# Nanobody substitutions against the helical face of a DUF4398 protein

The target, a DUF4398 domain-containing protein from Verrucomicrobiota (possibly just one domain of it): MKHRTAFWLMLALVLSQAMAPLSGNEADDQPHMREAIGHLEAARTAKAPLTSLNAARKELVSAKPNKKGQRKDAIAYVDEAIAYATTGDRAKMQEKITKAISNVKSGIARSK

The starting nanobody: EVQLVESGGGLVQAGGSLRLSCVASGIFGIDQPPAWYRQPPGNERDWVATIYRGVILLADSVKGRFTVSRDNAKNTLYLQMNSLEPEDTATYYCWDFDRDIWGQGTLVTVSS

Modelled complex:
């Protein structure tokens, strides 16, 4: 009587689910914040960064609020980046993008 | 199509005040950060002021003397200039950053 094949199939299914790369719900909790990172990185190299910055802002507005305000702070830094884009000070724009990304990453890590 | 018309320039003594207006024929959208620039005689256009959502940026040379505001109901951007100095002499332009559209400008002359 051999049930080893059924055992390995059930073990493989458990391993498949256990191989979900995140032990927590990080990816499931803040998909909009993850999308915002992509748009913020695109804005760093774009000749016309406003399109990417606005896309990032839209994603952040759609995201779940964070308990410590990381989403709100990221939105504020995106708004500053957009404003600095109008000044010709690309270095300041990049600084605000970096601060926005930092807050997004913190907000993803603290999702609960 | 959006057109921008600046007004309020003129001749003023040093220490005086002027209020510039920029009226848009279309809407300064919430995603459309307008800005004030100025071009001193014989020089390049320099950024002066930006207002976007809750962000107000002013060039270091005008901080404490100029303020920027907008009236969305009138599609109008304002620049309040106080404590004017001869180096503030320039043609002042309103700029729609997203559309890359400039007004024709309004001349400010500050005499000593």
């Amino acid at each position: 009587m051999k049930h080893r094949t059924a055992f390995w199939l059930m073990l493989a299914l458990v391993l498949s689910q256990a191989m979900a790369p995140l032990s927590g719900n990080e990816a499931d909790d803040q998909p909009h914040m993850r999308e915002a990172i992509g748009h913020l990185e695109a804005a760093r190299t774009a000749k016309a960064p406003l399109t990417s910055l606005n896309a990032a802002r839209k994603e952040l507005v759609s995201a779940k609020p964070n308990k410590k305000g990381q989403r709100k702070d990221a939105i504020a830094y995106v708004d500053e980046a957009i404003a600095y884009a109008t000044t010709g000070d690309r270095a300041k724009m990049q600084e605000k993008i970096t601060k926005a990304i930092s807050n997004v990453k913190s907000g993803i890590a603290r999702s609960k | 199509e959006v057109q921008l018309v600046e007004s309020g320039g003129g001749l003023v003594q040093a220490g005086g005040s002027l209020r510039l207006s920029c009226v848009a024929s279309g809407i300064f959208g919430i995603d459309q950060p307008p800005a004030w620039y100025r071009q001193p005689p014989g020089n390049e256009r320099d950024w002066v002021a930006t207002i976007y959502r809750g962000v107000i940026l002013l060039a270091d040379s005008v901080k404490g003397r100029f303020t920027v505001s907008r009236d969305n109901a009138k599609n109008t951007l304002y620049l309040q200039m106080n404590s004017l100095e001869p180096e503030d002499t320039a043609t002042y332009y309103c700029w729609d950053f997203d559309r890359d559209i400039w007004g024709q400008g309004t001349l400010v002359t500050v005499s000593s």

The site comprised target L50, N54 and R57 and a second helical stretch from D79 to T87. The binder's CDR2 lay along D79 to Y84, while CDR1 and CDR3 reached L50 and T86. Numbering runs sequentially along each chain, without an antibody scheme.

All structures and outcomes here were computed, and none was measured in a lab. Each step was compared with the working design, the best sequence up to that point.

## Around target T86 and L50

The first step, D31E/T50V, was predicted to bind more weakly than the starting design. Binder T50 had touched target A83 and T86 and hydrogen-bonded to T86. Valine, similar in size but lacking the hydroxyl, kept only A83. Binder E31 gained a backbone hydrogen bond to target N54. The missing hydroxyl was a plausible cause, though the pair could not be separated.

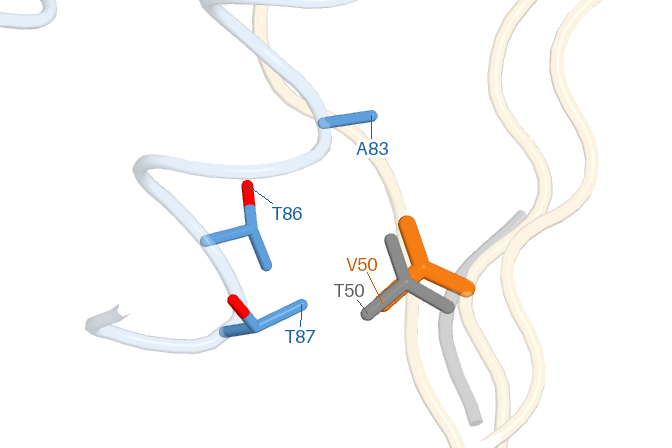
T50V near target A83, T86 and T87, with the old side chain in gray, the new one in orange and target residues in blue. In every panel, a dashed line is a polar contact in that particular model; the discussion ignores those that don't recur across predictions.

F97A made the modelled binder much less sticky. The CDR3 phenylalanine had covered target L50, A85 and T86, whereas alanine held no lasting contact. Binder P33 and D98 also came off L50, suggesting that the ring supported its neighbors in this sequence.

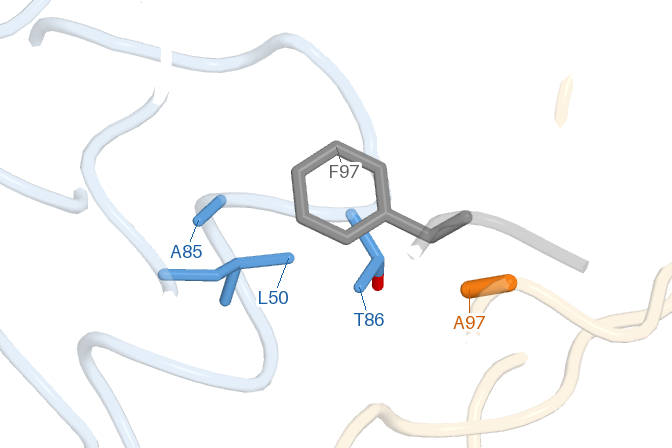
F97A with target L50, A85 and T86.

R53I/W95F came out as strongly affinity-reducing in the prediction. Isoleucine removed a positive charge close to target R57 but only grazed that residue. At binder position 95, the smaller ring lost tryptophan's contact with target T86. Any relief from charge repulsion was apparently outweighed by poorer packing.

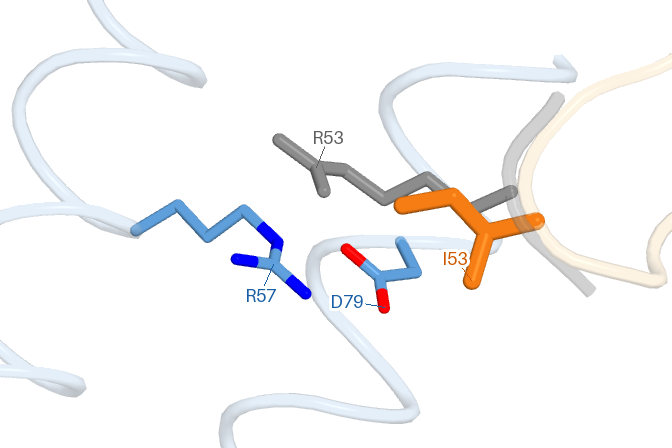
R53I with target R57 and D79.

## CDR2 and CDR3 on either side of the site

For D31Q/L57W, the computed result was a loss of binding relative to the working design. Binder Q31 made no steady contact, and W57 touched target A83 and Y84 as leucine had. However, binder T50 left A83, and V55 left D79 and E80, so the bulkier ring may have displaced CDR2.

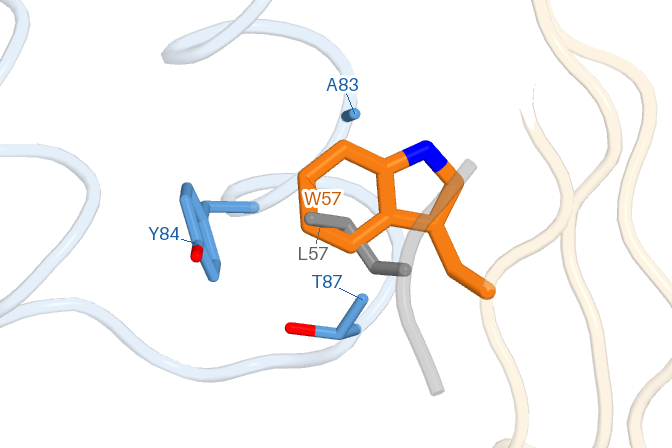
L57W with target A83, Y84 and T87.

Y52D/F97G was predicted to bind far more weakly, and the complex had no reliable arrangement. It removed the binder ring lying against target D79 and I82 along with the one over L50. An aspartate beside D79 would also be expected to repel it.

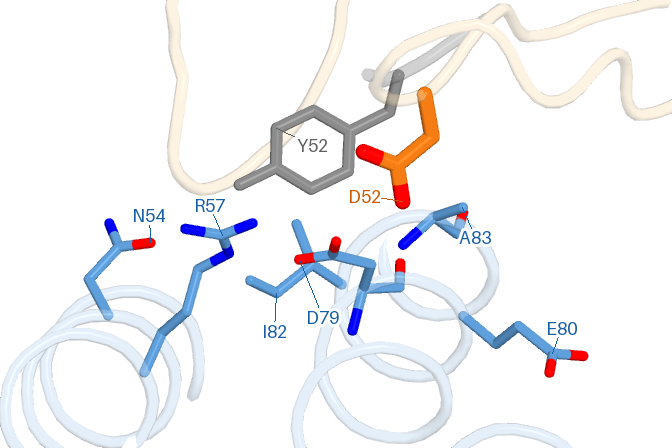
Y52D laid onto the earlier design's pose, with target R57, D79, I82 and nearby residues.

P33D/F97T also left the modelled binder much less sticky, with its placement uncertain. Binder P33 had sat against target L50, I82 and T86, a largely nonpolar patch shared in part with F97. Putting a charge and a small polar group there probably suited it poorly.

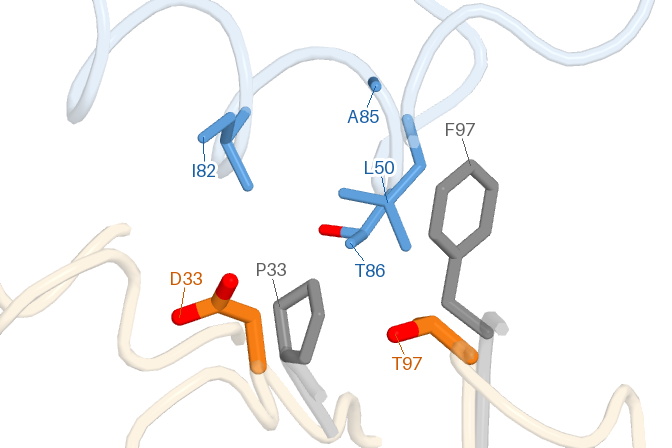
P33D/F97T laid onto the earlier design's pose, with target L50, I82, A85 and T86.

D98N was predicted to be affinity-enhancing and became the working design. Binder residue 98 rested against target L50 both before and after, so the contacts did not explain the gain. A neutral amide may simply be easier than a carboxylate to place beside a leucine.

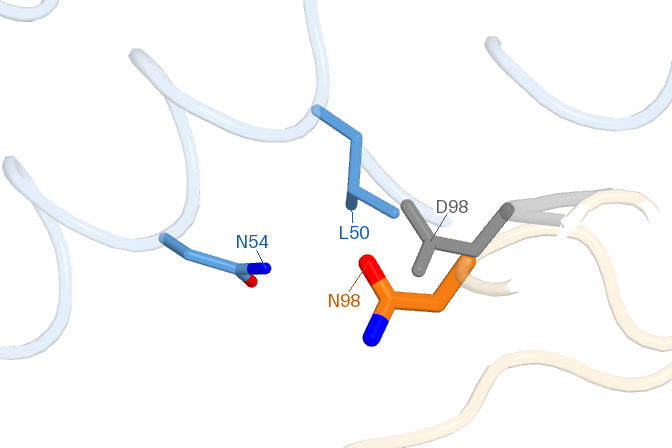
D98N with target L50 and N54.

## CDR2 facing target R57, D79 and A83

With A35L/R53Y, computed binding showed a large loss against the new working design. Binder Y53 hydrogen-bonded to target R57, and L35 pressed on T86, which alanine had only brushed. Yet binder T50 and W95 lost their packing against T86, and P33 left I82. Leucine may have crowded an already filled space.

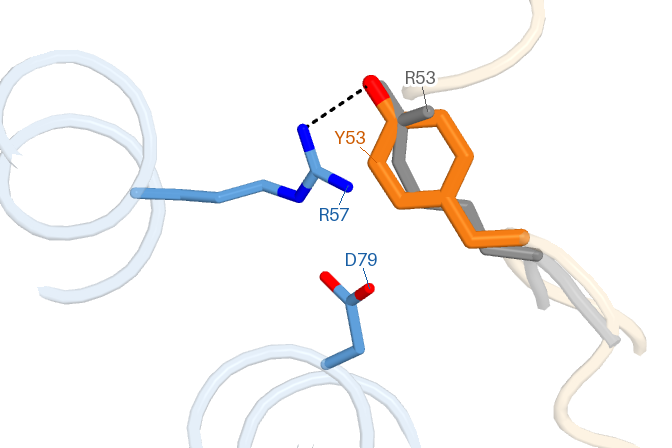
R53Y with target R57 and D79.

T50D was predicted to bind far more weakly, and the binder could no longer be placed with confidence. Threonine had offered target A83 and T86 both close packing and a hydrogen bond. Aspartate likely brought charge into a spot too enclosed to accommodate it.

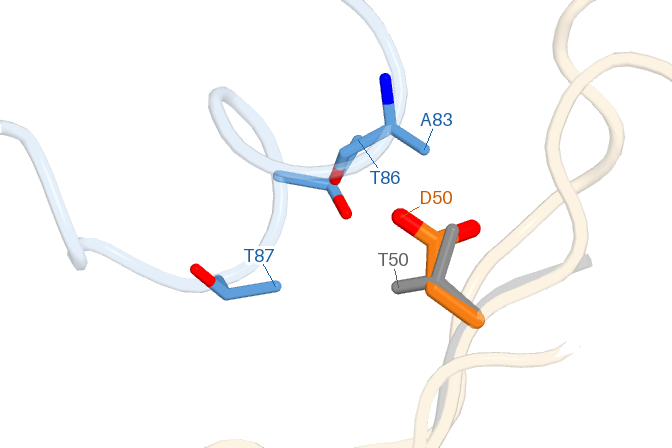
T50D laid onto the earlier design's pose, with target A83, T86 and T87.

Y52N/R53Y reduced the binder's modelled stickiness. Binder N52 kept target I82 and hydrogen-bonded to the backbone of D79, but gave up the ring's packing against that residue. Y53 touched target R57 and D79 as arginine had. Removing the like-charge pairing again failed to yield a net gain.

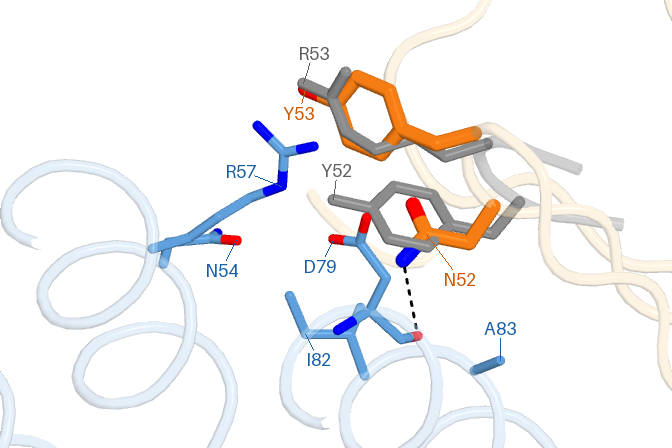
Y52N/R53Y with target R57, D79, I82 and nearby residues.

Y52F was strongly affinity-reducing in the prediction. Phenylalanine touched target D79 and I82 just as tyrosine had, so the contacts offered no explanation. Only the hydroxyl had gone, which suggested that a polar tip mattered at this charged edge of the site.

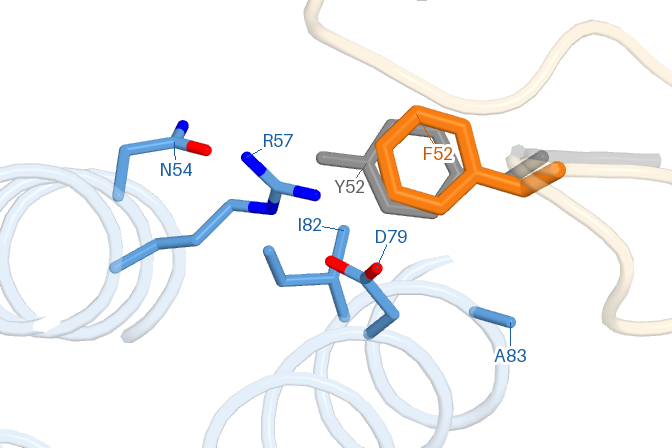
Y52F with target N54, R57, D79, I82 and A83.

For T50Q/Y52L, the computed outcome was a large loss of binding, with no dependable pose. Glutamine put a longer side chain into the space by target A83 and T86, and leucine offered D79 and I82 neither ring nor hydroxyl. Either could have been responsible.

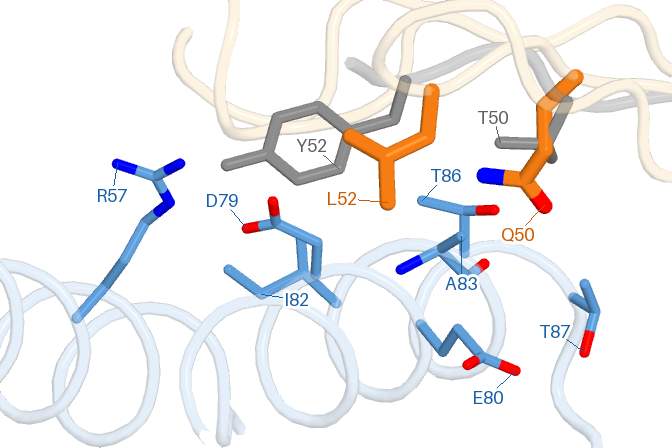
T50Q/Y52L laid onto the earlier design's pose, with target D79, I82, A83, T86 and nearby residues.

## CDR1 and CDR3 near target L50 and I82

P33A was predicted to bind about as well as the working design and was not kept. Alanine only skimmed target I82 and T86, where proline had packed, and binder R53 lost touch with D79. The proline's contacts therefore seemed to contribute little.

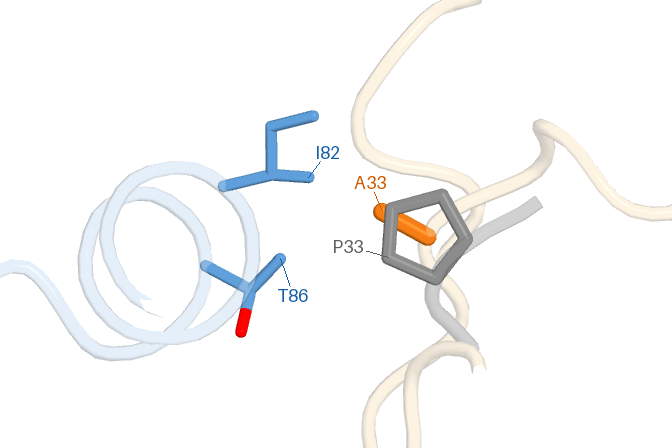
P33A with target I82 and T86.

Q32N/F97A made the modelled binder stickier and was carried forward. Neither residue at binder position 32 held a steady contact, and A97 only brushed target L50 and T86. Binder N98, however, left L50 and formed a hydrogen bond to target N54.

F97A alone had been very costly in the starting sequence, with Q32 and D98 present. With asparagine at both positions, removing the ring may have let CDR3 settle into a different, polar contact. The separate contribution of Q32N remained unknown.

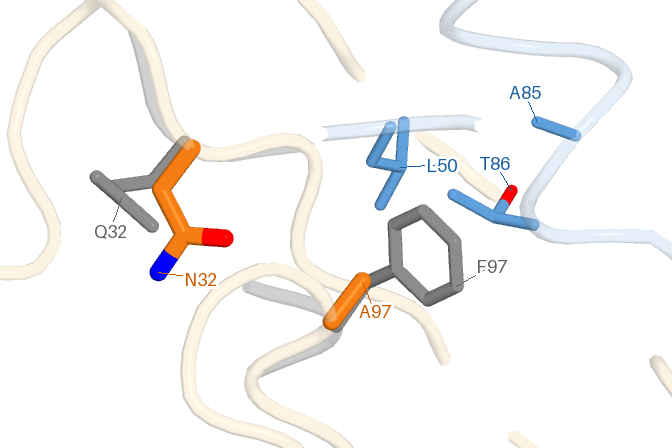
Q32N/F97A with target L50, A85 and T86.

## The CDR2 contacts and their surroundings

T50L/Y52F came out as strongly affinity-reducing in the prediction. Binder L50 still touched target A83 and T86 but could not make threonine's hydrogen bond, while F52 kept D79 and I82. The hydrogen bond to target N54 passed from binder N98 to N32. Y52F had been very damaging alone, so the leucine's share was unclear.

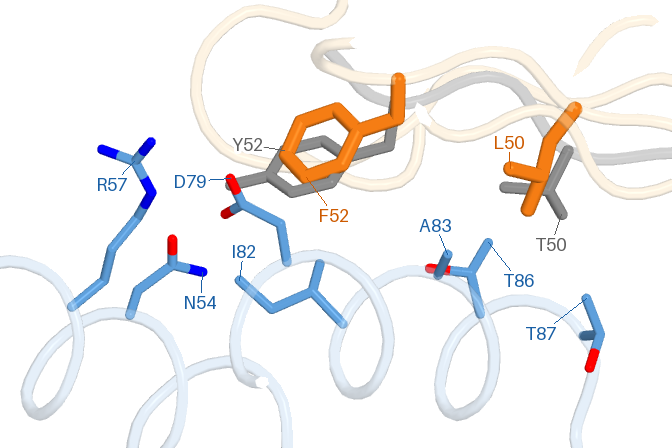
T50L/Y52F with target D79, I82, A83, T86 and nearby residues.

For L57K, computed binding fell relative to the working design. Lysine kept target A83 and Y84, and binder Y52 gained a hydrogen bond to D79. But T50 lost A83, and V55 lost D79 and E80, just as with tryptophan at this position. Leucine appeared to seat the loop better than either longer side chain.

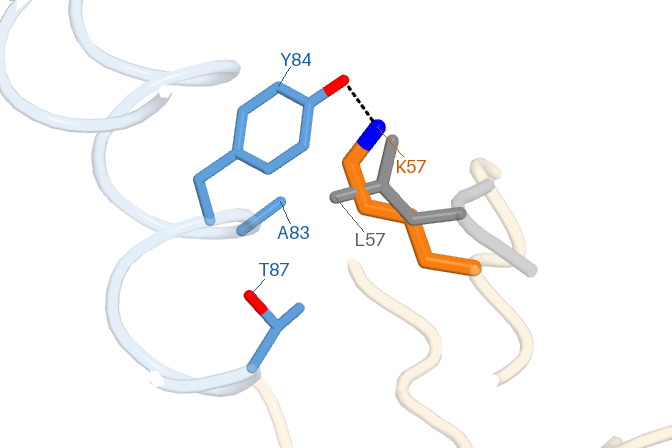
L57K with target A83, Y84 and T87.

Y52R was predicted to bind far more weakly. Arginine kept target I82 and formed a salt bridge with D79, but also brought positive charge close to target R57. Binder T50 came off A83, V55 off D79 and P33 off L50. Repulsion and disturbed packing probably cost more than the salt bridge returned.

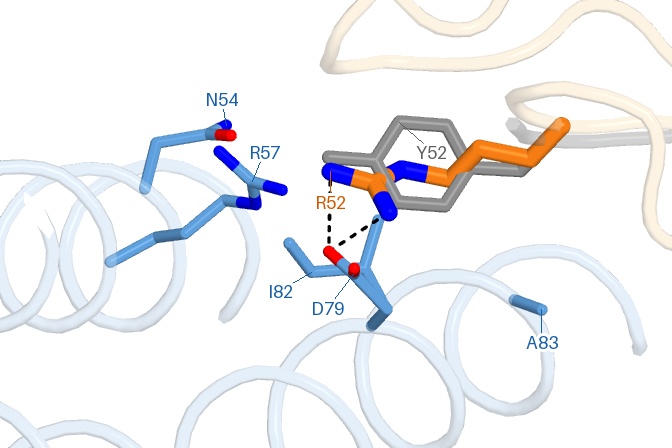
Y52R with target N54, R57, D79, I82 and A83.

P34L/L58Y made the modelled binder stickier and was kept. Neither binder position held a steady target contact before or after, and P33 lost its contact with target L50. The contacts did not account for the gain, which may have come indirectly from loop shape or support.

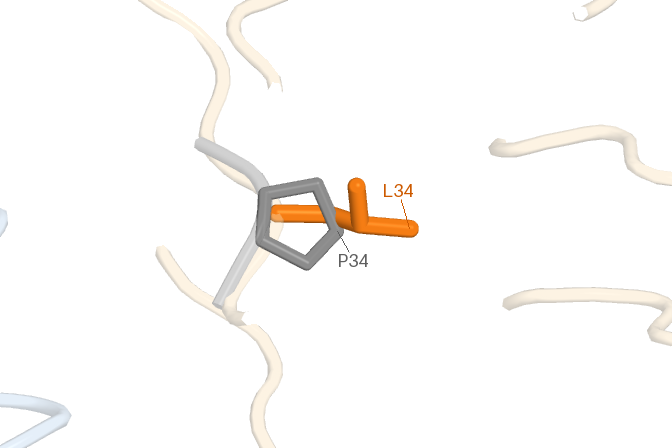
P34L, with no target residue close enough to be drawn.

## What this target wants from a binder

The best design carried Q32N/P34L/L58Y/F97A/D98N. It was predicted to bind far better than the start, with a confidently modelled interface.

Its sequence: EVQLVESGGGLVQAGGSLRLSCVASGIFGIDNPLAWYRQPPGNERDWVATIYRGVILYADSVKGRFTVSRDNAKNTLYLQMNSLEPEDTATYYCWDANRDIWGQGTLVTVSS

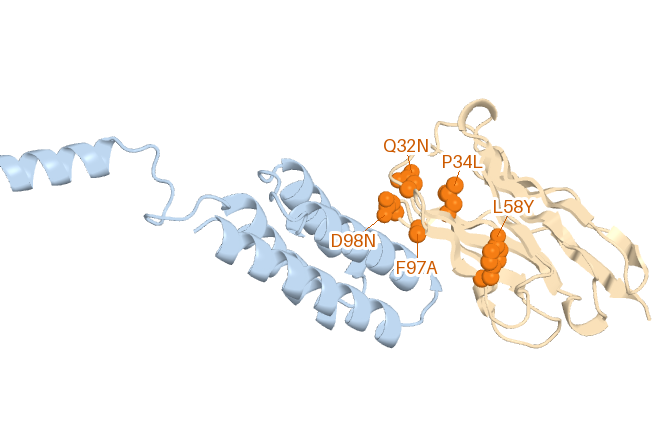
The whole final complex, with the target in pale blue, the binder in pale orange and side chains that differ from the start as orange spheres.

The predictions favor keeping the core around target T86. Binder T50 supplies a small, uncharged side chain that both packs and hydrogen-bonds, and W95 adds a large ring. Framework Y37 bonds to the T86 backbone and W47 rests on T87, though neither was varied. P33 lies alongside and tolerates alanine.

Along target D79 to Y84, they favor tyrosine at binder position 52, hydroxyl included, and compact nonpolar side chains at 55 (never varied) and 57. Binder R53 stayed despite its nearness to target R57, but its replacements were only tried in pairs.

Near target L50 and N54, they favor neutral N98, with alanine at 97 favored only in the company of N32 and N98. L34 and Y58 helped as a pair from outside the contact surface.

The predictions argue against charge at binder position 50, any of the tested replacements for Y52, longer side chains at 57 and, less certainly, extra bulk at 35. A new hydrogen bond or salt bridge tended not to pay when the surrounding packing was lost.